The target is an L,D-TPase catalytic domain-containing protein from the Microgenomates group.

Target sequence: MKNKWRYLGGLLIVVLGVGLGYLSRPKGVECANLGSCSDLPKMVVNNGETGVFAGQEIEVPEISLGDEQLTTKVLGEVANVQAKQIYVSLEKQLLTAYEGETVYLETPISTGKWGRTPPGEYTIWVKMRATRMEGGTGADYYNLPNVPYVMFFYNDKIPKIAGYSLHGAYWHNNFGHAMSHGCVNMRQIDAEKLYNWVSPLTTGTVTYTDAENTGTKVTIF

Starting minibinder sequence: MRTDLSELSEEEKAAYLARAERHFRRYAREHPEEGLTEESLARLLYAIQANPKHADRILALYR

Backbone model:
């Protein structure tokens, strides 16, 4: 009996020591874009600006708004709609989008370096024609205006404010290799195709989910 | 139509995972250019367990 208490005490100390280290570490998830995660993502277009990526100035494509309104008339129709599902393979750096049993899109993509894109089951909750993305530090710093076709996703572990998304990338061509700061980078033409296909179905330059326009599921594995 | 691993008994799940391991090892042998390691295989088997509704689809991506 006496030795049980000594072993339990030692076990408790080890557990508390591990627990204290665990508790003193920031428990929030890393932000995909801004280091503070202080605000939800917002729609913004900054034509005429220069971007920064990997220590280089980046030419920023101009964005002309207005085309998004052409897709607004399918809300509320649910009969014979086949389920949409997106898969992102971290091993392959490959996105495969299914409508029912049919592959809609299969394309190389670029996820976060060093495991920065967490595996899990996610839901798209908002999509935006364009936003600014800024993050990283030192040589890893980036500031990218007019990031196009942005589909933000979340789950119970990765909150909406963390800013994880699938989006177009105009600043590199390294698709098929992990290169991002956490988001899923797509070729612009593929990002446009996916954006116009996913739910929430497009209602404007910003489209939030609601009870009748729910978000497409994304499985990252 | 899709297998949901969370609805299987522990014996059924173990059998499914054994078959999945053979499937991924076959794929690795057939696609040596992809450089799948023992770590990659472990991650793929974990991915099936972490995504039990998507197991058949994950296997299908490695055909």

All structures and outcomes here were computed by a structure prediction model rather than measured, and real binding may differ.

The first design made N51→V in a binder loop, and predicted affinity rose. Asparagine had touched only target T219, whereas valine also reached G120 and E121, suggesting that this patch suits a nonpolar side chain. Binder H54 also gained a hydrogen bond to target E121. This design became the template, the basis for further mutations.

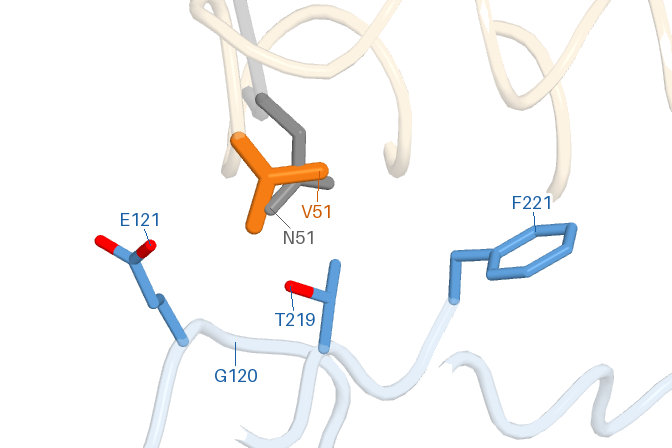
N51→V beside target G120, E121, T219 and F221, with the old side chain gray, the new one orange and target residues blue. Dashes in these pictures mark polar contacts in a single prediction; the text goes by what most predictions agree on, which may be fewer bonds.

With E34→L, V51→L and R57→V, the binder was predicted to bind far worse. L51 extended to target F221, but the other mutations removed salt bridges to target K92 and E101, which probably outweighed the added packing.

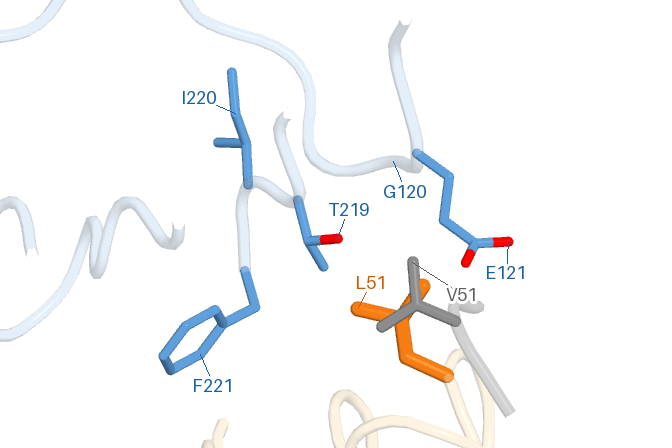
V51→L with target G120, E121, T219, I220 and F221.

L61→V alone, in helix 3, was strongly disfavored by the calculation. The shorter valine kept target F221 and touched K92 but no longer reached Y87, T96 or Y98. This template apparently depended on leucine's reach.

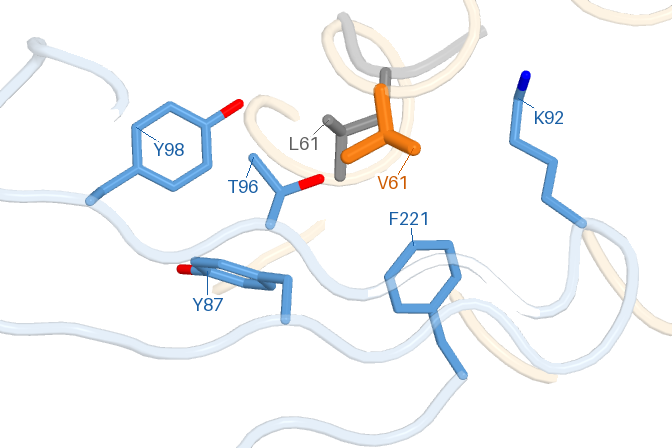
L61→V with target Y87, K92, T96, Y98 and F221.

Combining E34→I, S40→H and Y62→W put the design far behind in the prediction. The model could not place the binder reliably. The replaced residues had made polar bonds to target K92, E91 and S89, respectively, but no single loss could be blamed.

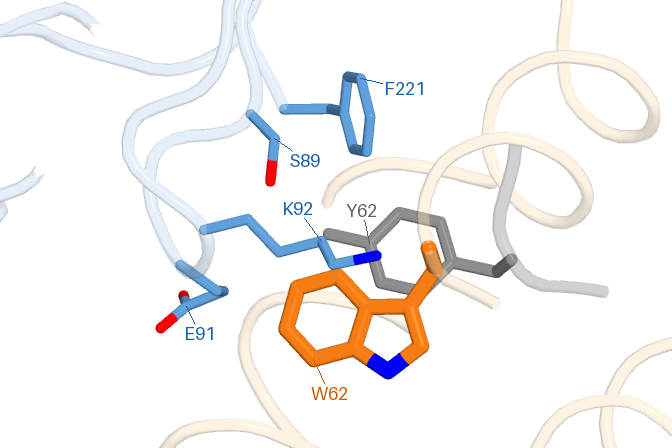
Y62→W with target S89, E91, K92 and F221.

Predicted affinity fell steeply with H54→Y, R57→Y and Y62→E, and the binding arrangement was uncertain. Binder H54 had hydrogen-bonded to target Y87, E121 and T219, a network that a larger ring may not fit. Nor could tyrosine reproduce the salt bridge made by binder R57.

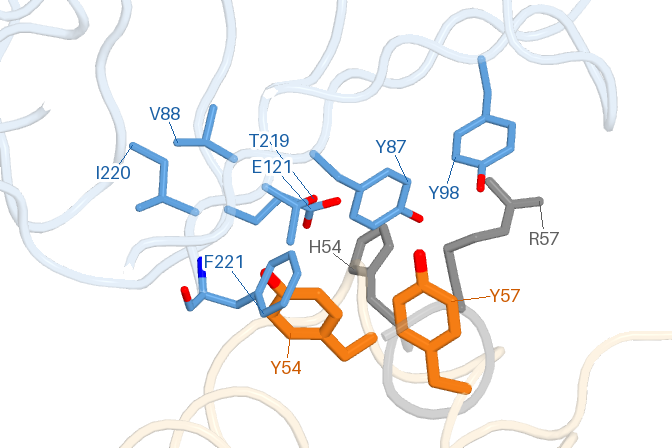
R57→Y and H54→Y, laid onto the template's pose, near target Y87, Y98, E121 and T219.

A50→R, V51→F and L61→V together came out ahead in the prediction. R50, in helix 2, hydrogen-bonded to the backbone of target P119 despite the like charge of K157 nearby. The binder's new F51 ring spread across target P119, G120, E121, T219 and F221. These gains plausibly offset the shorter V61, which had been costly alone. All three mutations entered the template.

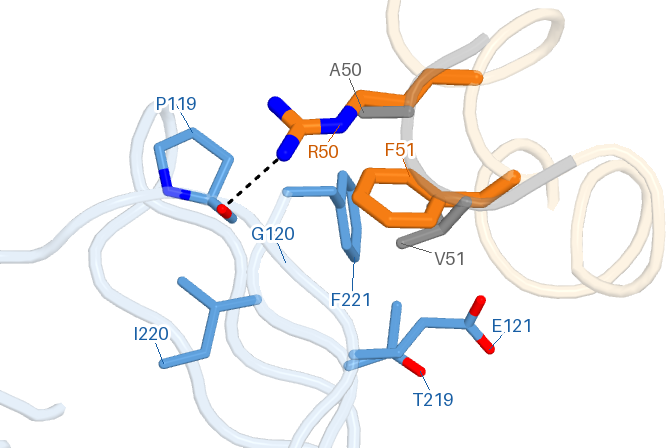
V51→F and A50→R near target P119, G120, E121, T219 and F221.

The loop mutation K53→E left predicted affinity about the same. Lysine had made no lasting target contact, and glutamate lay near the similarly charged target E121 at little apparent cost. The template kept K53.

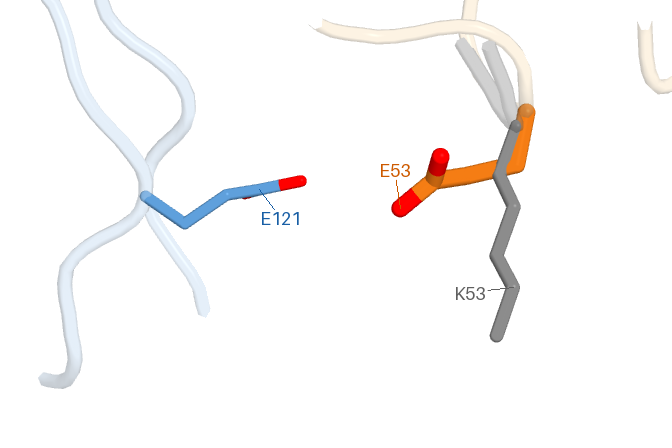
K53→E with target E121.

A design carrying L5→F, E21→R and K53→E was predicted to bind much worse. The binder shifted, losing the salt bridges from its R2 and R43 to target E101 and E91, and the hydrogen bond from its Y27 to target K92. Neither position 5 nor 21 held the target, and K53→E alone had been neutral, so the effect was probably indirect.

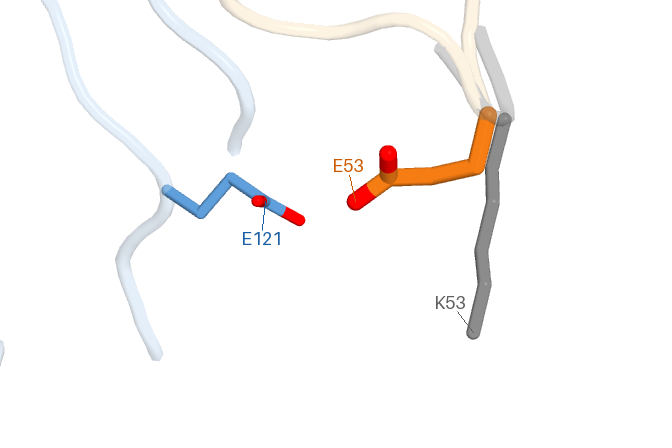
K53→E beside target E121.

The calculation strongly disfavored F51→S, R57→I and R63→Q. Serine traded the ring's broad packing for a hydrogen bond to target E121. Removing the arginines cost salt bridges to target E101 and E106, so both packing and charge pairing may have mattered.

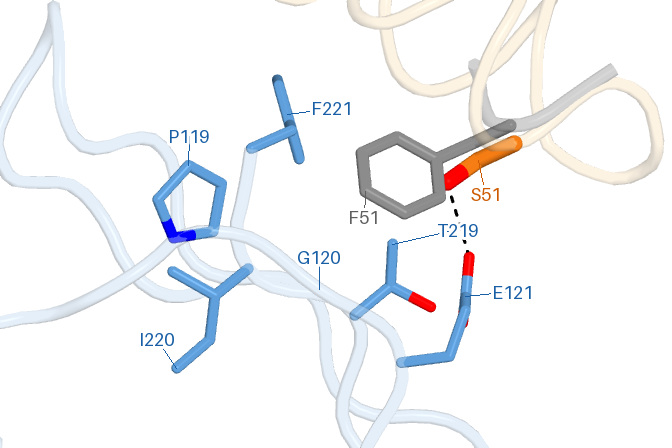
F51→S near target P119, G120, E121, T219 and F221.

R2→M, F51→P and I58→V came out far behind in the prediction, with no dependable placement of the binder. Methionine cannot form a salt bridge with target E101, proline restricts a loop's backbone, and valine offers less surface to target F221. Any of these could have contributed.

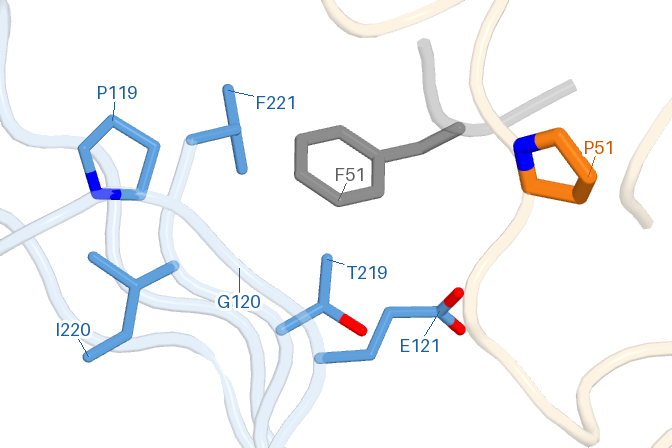
F51→P, laid onto the template's pose, near target P119, G120, E121, T219 and F221.

L5→F in the opening loop, with K13→R and H23→Q in helix 1, was favored by the calculation. None of these positions steadily touched the target before or after. Elsewhere, binder E34 regained its salt bridge to target K92, while binder Y62 lost its hydrogen bond to target S89. The contacts did not clearly explain the gain. This design became the template.

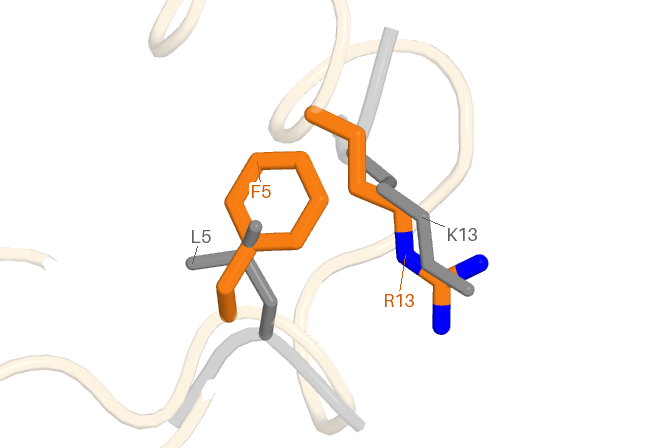
L5→F and K13→R, with no target residue close enough to draw.

Predicted affinity dropped sharply after R50→E, F51→Q and V61→L. Glutamate made no stable contact, and glutamine retained only target T219 from the patch the ring had covered. Leucine did not recover its earlier reach to target Y87, T96 and Y98, suggesting that its value depended on the surrounding residues.

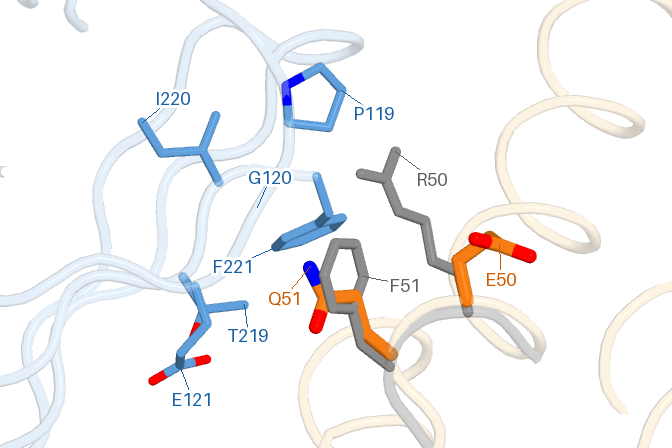
F51→Q and R50→E near target P119, G120, E121, T219 and F221.

Mutating the chain's ends with R2→V, Y62→S and R63→F gave far worse predicted binding. Salt bridges to target E101 and E106 disappeared, as did the one from binder E34 to target K92. Serine held that lysine only through a backbone hydrogen bond, where tyrosine had rested against it. The ends appeared to be working parts of the interface.

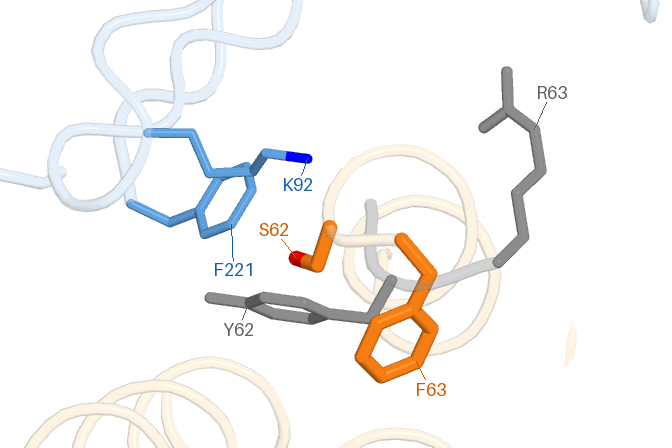
Y62→S and R63→F with target K92 and F221, the old binder laid onto the new pose.

Y27→Q, L36→R and R57→K were heavily disfavored by the calculation. Glutamine lost the hydrogen bond to target K92, and the new arginine put a potentially repulsive positive charge beside that residue. Binder K57 kept the salt bridge to target E101 but lacked arginine's hydrogen bond to the G100 backbone.

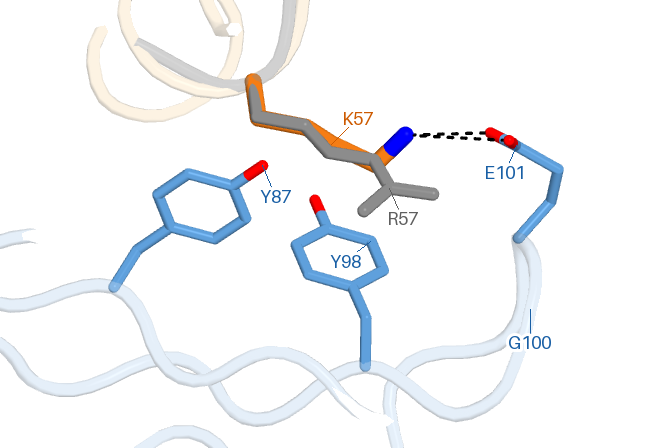
R57→K with target Y87, Y98, G100 and E101.

Y27→W, in helix 1, came out level in the prediction and was not kept. Tryptophan only grazed target K92, while binder L36 settled against target E91. Tyrosine's hydrogen bond to the lysine therefore seemed dispensable.

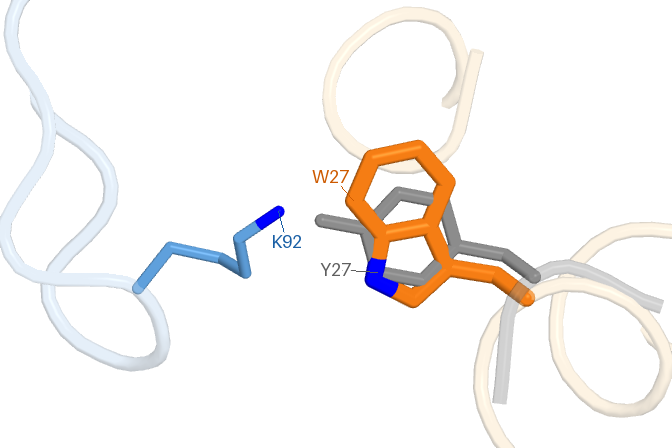
Y27→W with target K92.

With R50→Y, R57→F and I58→F, predicted affinity fell. Binder F58 added contact with target Y87 and T219, but the binder shifted and its Y50 found no steady partner. Binder F57 still lay against target Y87 and Y98, without arginine's bonds to G100 and E101. Extra aromatic surface apparently could not replace the polar links.

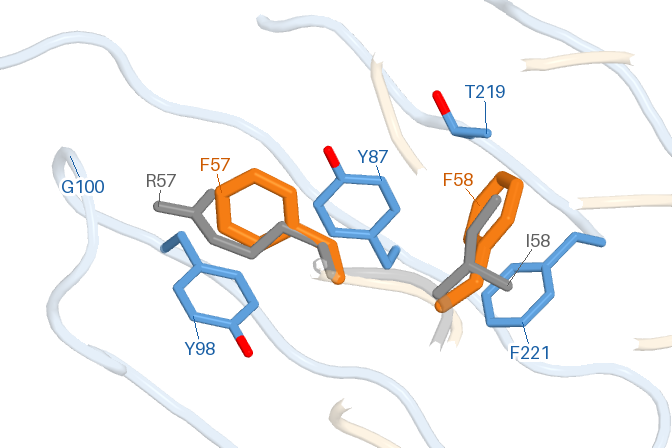
R57→F and I58→F with target Y87, Y98, G100, T219 and F221, the old binder laid onto the new pose.

The single loop mutation H54→V was predicted to bind worse. Valine still touched target Y87, but its side chain could not hydrogen-bond to Y87, E121 or T219. Histidine's polar ring probably suited this site for that reason.

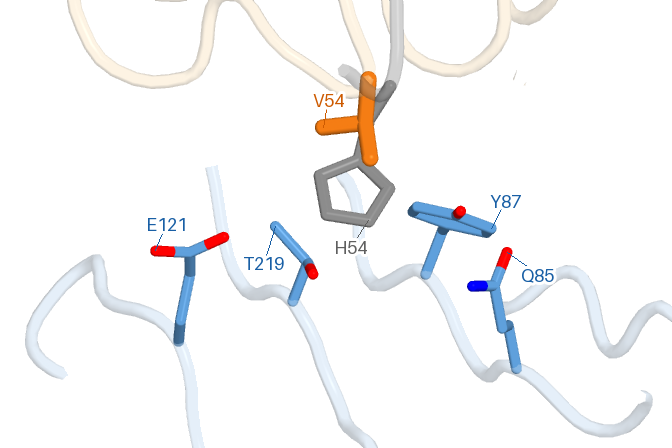
H54→V with target Q85, Y87, E121 and T219.

E34→H, also in a loop, made no appreciable difference to predicted affinity and was not adopted. Histidine leaned against target K92 in place of the salt bridge, as did binder Y27, suggesting that packing could substitute for this charge pair.

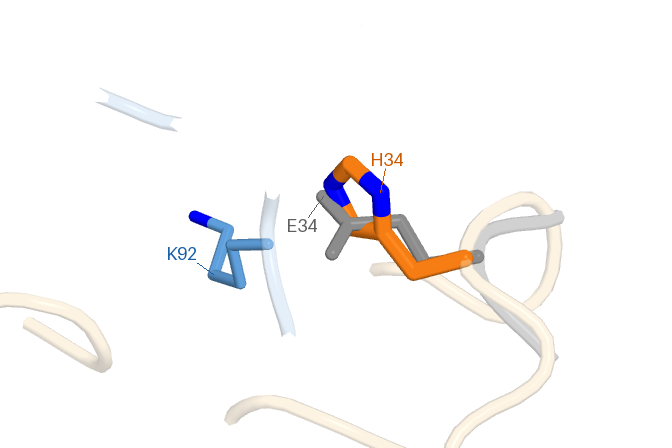
E34→H with target K92.

The best design overall carried L5→F, K13→R, H23→Q, A50→R, N51→F and L61→V, and was predicted to bind far better than the start, with a confidently modelled interface.

Final sequence: MRTDFSELSEEERAAYLARAERQFRRYAREHPEEGLTEESLARLLYAIQRFPKHADRILAVYR

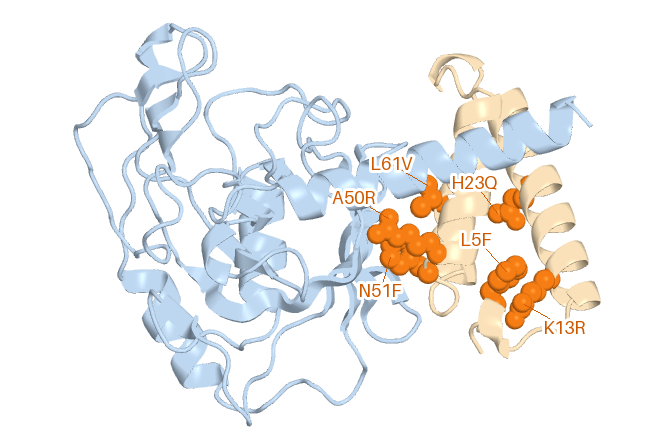
The whole final complex, with the target pale blue, the binder pale orange and side chains that differ from the start as orange spheres.

Against this target, the predictions favored a nonpolar center with polar anchors around it. Binder position 51 did best with phenylalanine across target P119, G120, E121, T219 and F221, although that mutation was never tested alone. Binder A47, I58 and V61 also met target F221, and the preferred size at 61 seemed to depend on context. Histidine was favored over valine at binder position 54, where it hydrogen-bonded to target Y87, E121 and T219. Arginine at 57 combined contact with target Y87 and Y98 with bonds to G100 and E101, and every design replacing it fell behind, always with other mutations present.

Around that center, the favored binder paired its R2, R43 and R63 with target E101, E91 and E106, while its positions 27 and 34 tolerated tryptophan and histidine, respectively. The predictions argued against small or polar residues at binder position 51, losing the hydrogen bonds at 54, removing arginines that face target glutamates, and placing positive charge beside target K92, though most of these warnings rested on combined mutations.